An arginine sits just after a pair of prolines in a surface loop of the ComF family protein from Marinobacterium, offering a partner both a positive charge and a stretch of backbone to hydrogen bond with. Here a nanobody of 116 residues is modelled against that loop and its surroundings. The structures are computed, and each change in binding reflects how a prediction rates the variant's interface, with nothing measured.

Target sequence: MIKTKVNLRSLFNQPCFLCRSEPPNSSGLCEECHADLPWLISYCPCCAEPRSAEVPLDQPCGRCQTNPPRFDRVIAAFGYAFPLRQMIHGIKYQRRPALIGGLAATLAGLIEERCDPLPELILPVPMHPWHETLRGFNQAALLAEELGKRLGIPVNHRVLRKLHRTRHQANLDRSTRATNLRGSFRVHGELPDRIAIVDDILTTGATANELARCAKRAGAKEVDIWVLARTPSN

Starting nanobody: QVQLQESGGGLVQAGGSLRLSCAASGNTSSIDWPGWYRQAPGKEREFVAGIKSRSTYYADSVKGRFTISRDNAKNTVYLQMNSLKPEDTAVYYCAARTIAEDDLYWGQGTQVTVSS

Numbering runs sequentially along each chain, not by an antibody scheme. The arginine is the target's R70, flanked by P68, P69, F71 and D72, with R213, K216 and R217 on a nearby helix. All three of the nanobody's binding loops (CDR1, CDR2 and CDR3) reach the site, as does part of its framework. Every substitution is in the nanobody, and each variant is built on and compared with the current lead, initially the starting design.

Q: What does K52M do?

A: It is expected to hurt badly. In CDR2, K52 hydrogen bonds to the backbone of the target's P69 and rests against D72, though it lies close to the similarly charged K216. Methionine keeps a long side chain but cannot donate that bond, and the prediction finds no reliable placement for the nanobody. The polar tip probably matters more than relief from the repulsion.

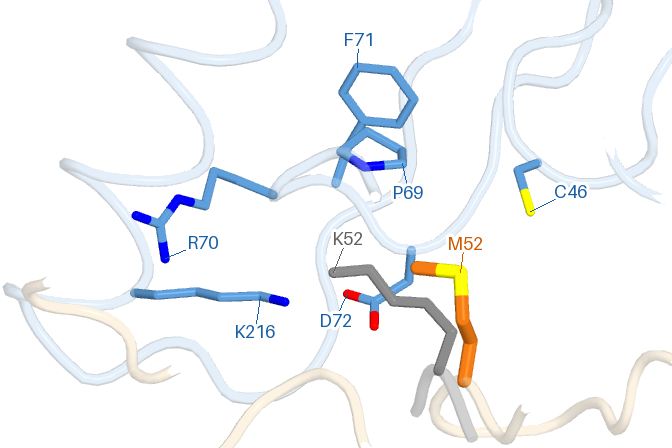
K52M near the target's P69, D72 and K216, with the old side chain gray, the new one orange and target residues blue. Only one of the repeated predictions is pictured each time, with dashes for its possible hydrogen bonds; the description keeps to bonds found in a majority of the models.

Q: How about R54N+R97F+D102S?

A: A large predicted loss follows. R54 in CDR2 forms a salt bridge with the target's E222. In CDR3, R97 hydrogen bonds to the backbone of P68 and P69, while D102 pairs with the target's R70 and R182. The replacements give up all of those charges, and with no dependable complex to inspect, the blame cannot be divided.

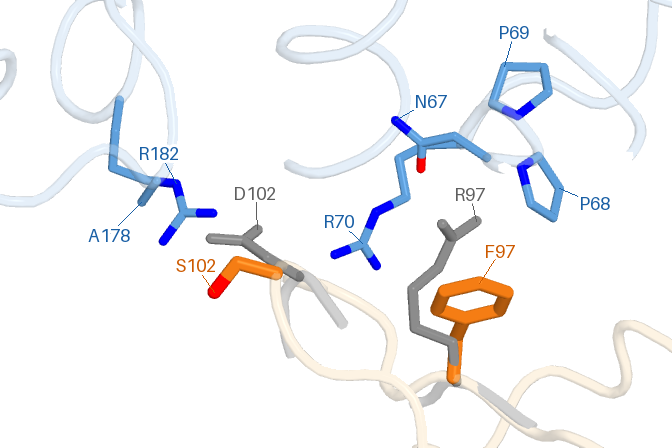
R97F and D102S, laid onto the earlier pose, near the target's P68, P69, R70 and R182.

Q: What happens with R97K alone?

A: It is expected to make little difference. Lysine keeps the hydrogen bond to the target's P68 backbone and trades the one to P69 for one to N67. Meanwhile, D32 in CDR1 switches its salt bridge from the target's R70 to K216. These look like even exchanges, and the starting design remains the current lead.

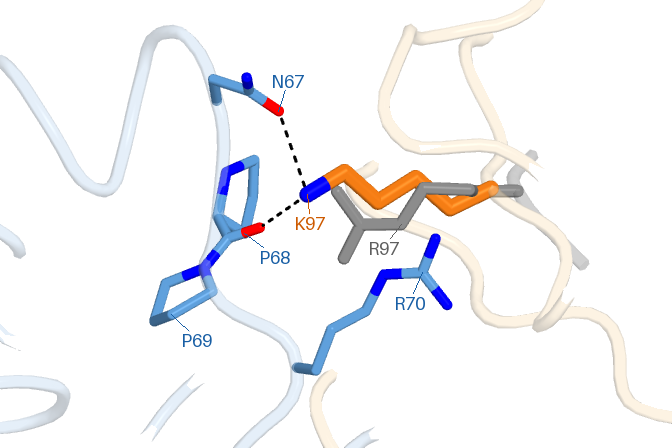
R97K beside the target's N67, P68, P69 and R70.

Q: And K52R+R54G+Y57S, all in CDR2?

A: This variant is expected to hurt. R52 looks well suited, keeping the bond to the target's P69 backbone and adding one to F71 and a salt bridge with D72. But G54 gives up the E222 salt bridge, and S57 only grazes the target where tyrosine lay against P45 and P60. The nanobody's S53 also loses its hydrogen bond to E222. Shrinking two large side chains plausibly costs more than the arginine returns.

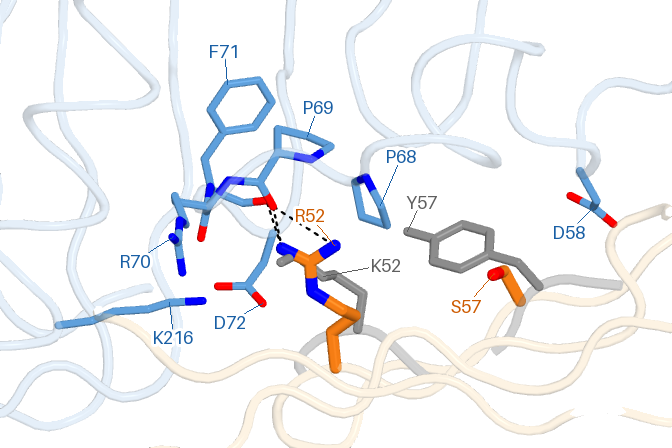
K52R and Y57S with the target's D58, P69, F71, D72 and K216.

Q: Where does S53K+I99D+D102Y lead?

A: To a steep predicted drop. S53 hydrogen bonds to the target's E222, I99 in CDR3 leans on K216 and R217, and D102 bridges to R70 and R182. Lysine near a glutamate and aspartate near basic residues sound attractive, yet no credible binding pose emerges. Crowding at 53, lost packing at 99 or lost charge at 102 could each be responsible.

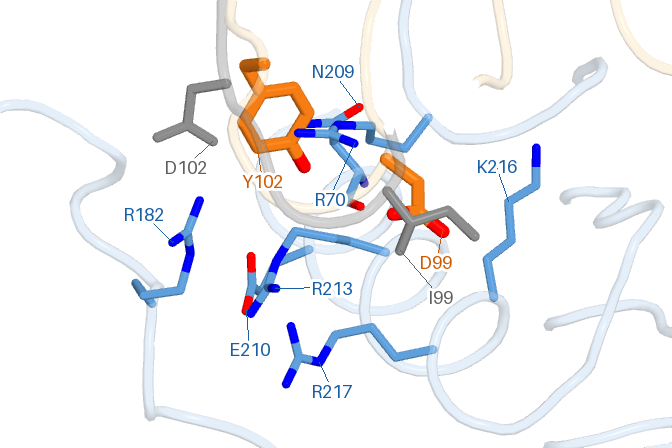
D102Y and I99D, laid onto the earlier pose, near the target's R70, R182, K216 and R217.

Q: What comes of R97K+A100D+L104F?

A: These CDR3 substitutions are expected to help, and the variant becomes the current lead. A100 only brushed the target's R217, whereas D100 forms salt bridges with R213 and R217 and a backbone hydrogen bond to R182. F104 lays its ring against the target's T66 and P68, which leucine hardly reached. K97 again finds N67, and D32 again turns to K216. Since R97K alone was neutral, the gain probably comes from the new acid, the broader ring or both.

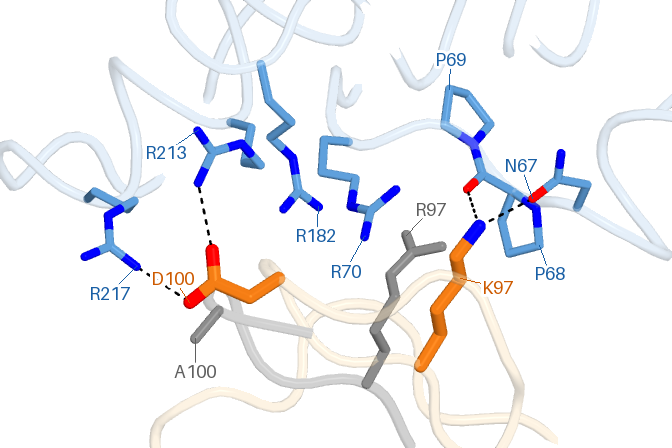
R97K and A100D with the target's N67, P68, R182, R213 and R217.

Q: How does D32F+K52Q+S53T fare?

A: It is expected to hurt considerably. F32 trades the salt bridge with the target's K216 for packing against P69 and R70. Q52 makes only faint contact and lacks lysine's bond to the P69 backbone, while T53 still touches E222 but no longer hydrogen bonds to it. CDR2 seems to lose its polar grip, and the current lead stands.

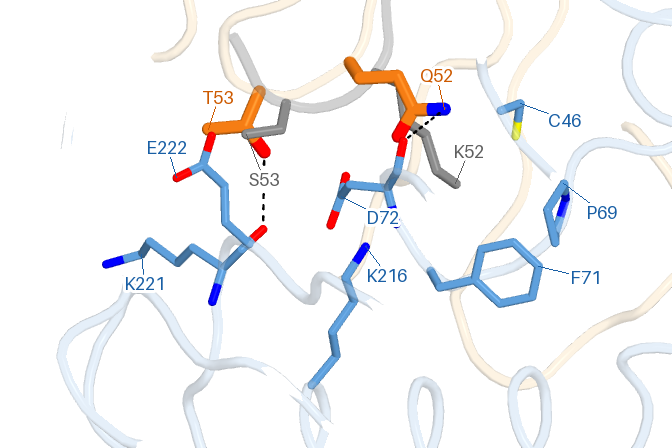
K52Q and S53T near the target's P69, F71, D72 and E222.

Q: What about D32N+I99L+F104E?

A: Predicted binding falls sharply. N32 loses the salt bridge with the target's K216, and E104 scarcely reaches T66 where phenylalanine covered both T66 and P68. The nanobody's K97 also lets go of the P68 backbone. L99 keeps its backbone bond to R70 and still packs along the basic helix, so the other two substitutions are the likelier culprits.

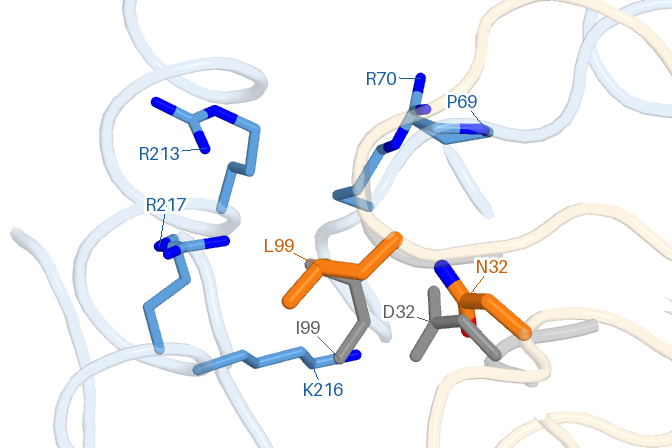
I99L and D32N with the target's P69, R70, R213, K216 and R217.

Q: What is the effect of K52T+Y57W+F104I?

A: The combination is expected to hurt severely. Threonine may be too short to reach the target's P69 backbone as K52 does. Tryptophan needs more room than Y57 occupies against P45, C46 and P60, and isoleucine lacks the flat face that F104 presents to T66 and P68. These remain guesses, because the modelled complex is too uncertain to read.

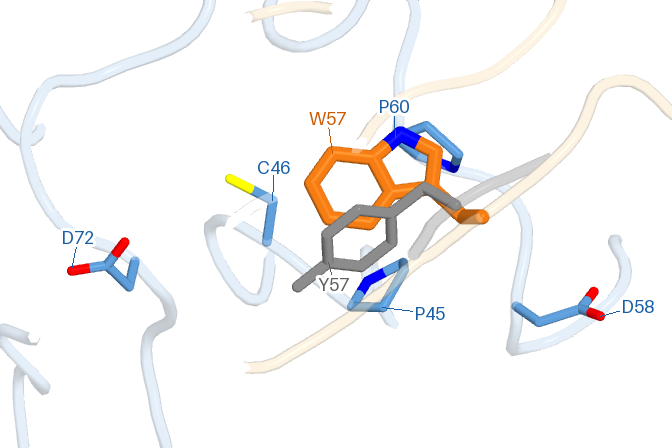
Y57W beside the target's P45, C46 and P60.

Q: And D32E+R54N+Y57M?

A: The prediction is much poorer, with no trustworthy arrangement of the two proteins. E32 retains the charge that pairs with the target's K216, but on a longer arm. N54 cannot replace the salt bridge to E222, and M57 removes the ring from P45, C46 and P60. R54N has now appeared in two unsuccessful variants, although never alone.

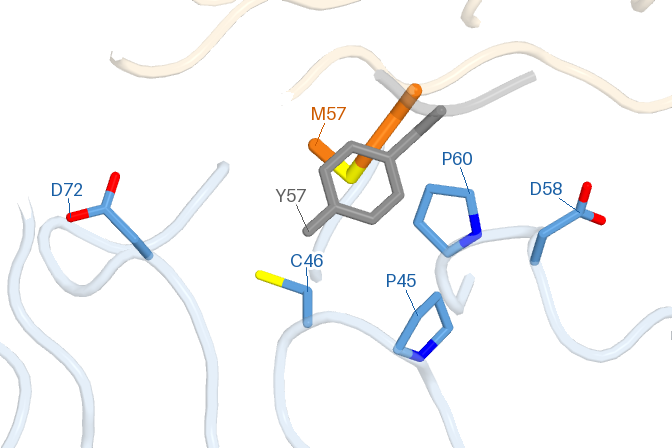
Y57M beside the target's P45, C46 and P60.

Q: What does D32F+K52Q+S55N bring?

A: It is expected to help, making this the current lead. F32 exchanges the K216 salt bridge for packing across the target's P68, P69 and R70. Q52 hydrogen bonds to the backbone of P69, R70 and F71, without placing a positive charge near K216. In CDR2, S55 had no stable contact, but N55 bonds to the target's D72 backbone.

D32F and K52Q also appeared in the much poorer variant with S53T. Keeping S53, adding N55 or both apparently lets the glutamine settle against the loop, so the same substitution can fare very differently depending on its neighbors.

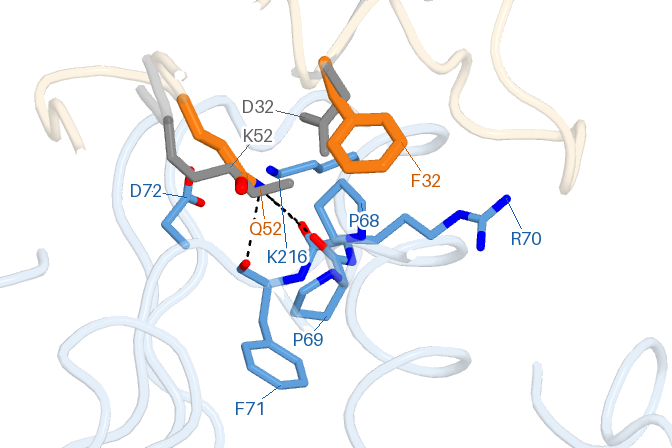
K52Q and D32F with the target's P68, P69, R70, F71 and D72.

Q: What does D103S change?

A: This single CDR3 substitution is expected to help too, and it joins the current lead. Neither side chain touches the target consistently, and the only contact change is that K97 stops packing against the target's P68. The contacts do not explain the gain. Perhaps removing a charge from the nanobody's acidic run of D100, E101, D102 and D103 eases repulsion within CDR3.

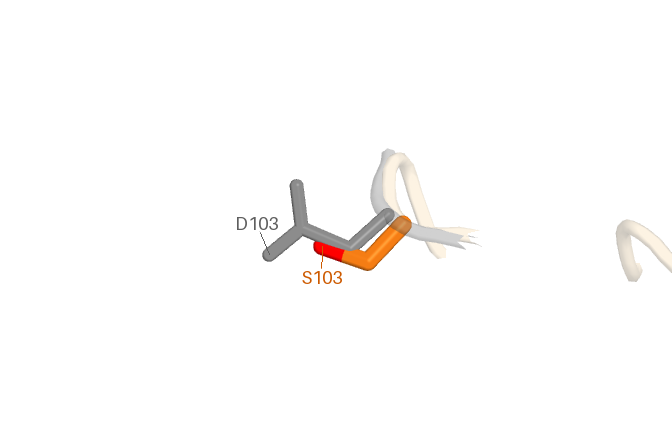
D103S, with no target residue close enough to be drawn.

Q: How does R54Y+Y57F+F104G compare?

A: It is expected to hurt a great deal. Y54 finds a hydrogen bond to the target's D224 but gives up the E222 salt bridge and the bond to the D116 backbone. F57 still rests on P45 and P60, yet lacks the hydroxyl that in the current lead reaches the D72 backbone. G104 leaves T66 and P68 behind. Although unchanged, the nanobody's Q52 loses its bonds to the target's backbone, suggesting that it relies on the surrounding residues to hold it in place.

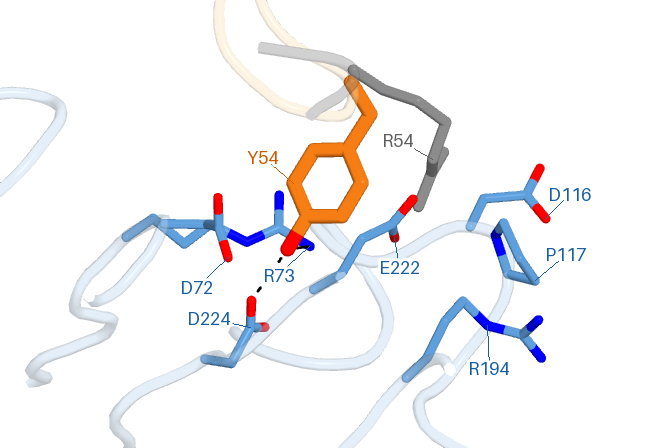
R54Y near the target's R73, D116, E222 and D224.

Q: What follows from F32E+K97Q+S103D?

A: A heavy loss in predicted binding, with no convincing pose. E32 puts a charge where the ring covered the target's P68, P69 and R70. Q97 replaces the lysine that bonds to N67, and D103 reverses a favorable substitution. Each could contribute, and none is carried forward.

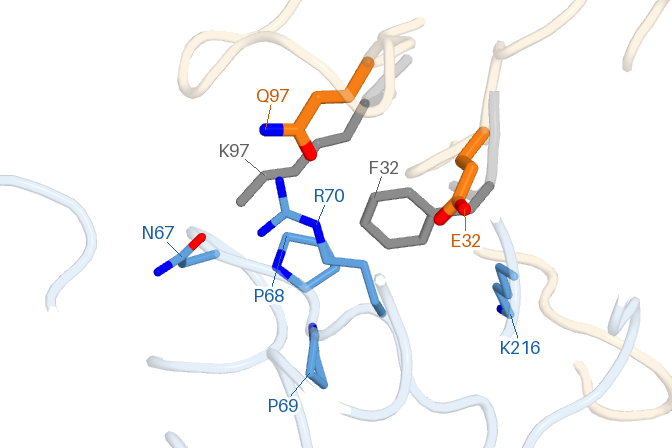
K97Q and F32E, laid onto the earlier pose, near the target's N67, P68, P69 and R70.

The best design overall carries D32F+K52Q+S55N+R97K+A100D+D103S+L104F. It is predicted to bind far better than the start, and its interface is modelled with confidence.

Final nanobody: QVQLQESGGGLVQAGGSLRLSCAASGNTSSIFWPGWYRQAPGKEREFVAGIQSRNTYYADSVKGRFTISRDNAKNTVYLQMNSLKPEDTAVYYCAAKTIDEDSFYWGQGTQVTVSS

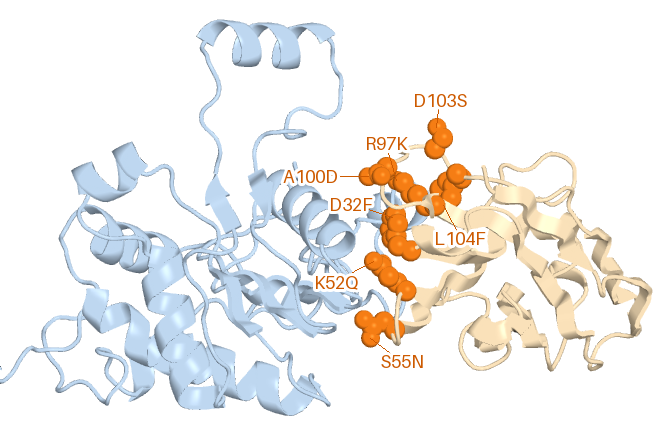
The whole final complex, with the target pale blue, the nanobody pale orange and side chains that differ from the start as orange spheres.

The predictions favor a binder that grips the backbone of the target's P69 to D72 loop with polar side chains, here Q52, N55 and the hydroxyl of Y57. They also favor aromatic rings against the target's prolines: F32, W33 and F104 around P68, and Y57 and the framework's F47 at P60. Charges suit specific partners, with the binder's D100 facing R213 and R217, D102 facing R70, and R54 facing E222 beside a small, hydrogen-bonding S53. The binder's I99 and E101 hold R70 through backbone bonds, while position 97 accepts lysine or arginine.

The clearest thing to avoid is a nonpolar side chain like methionine at 52. Replacing R54, S53 or D102, or losing the rings at 57 and 104, also accompanies predicted losses, though always alongside other substitutions. Even on this basic surface, more acid is not automatically better: the predictions favor aspartate where it meets an arginine, and neutral serine at 103, where it has no steady partner.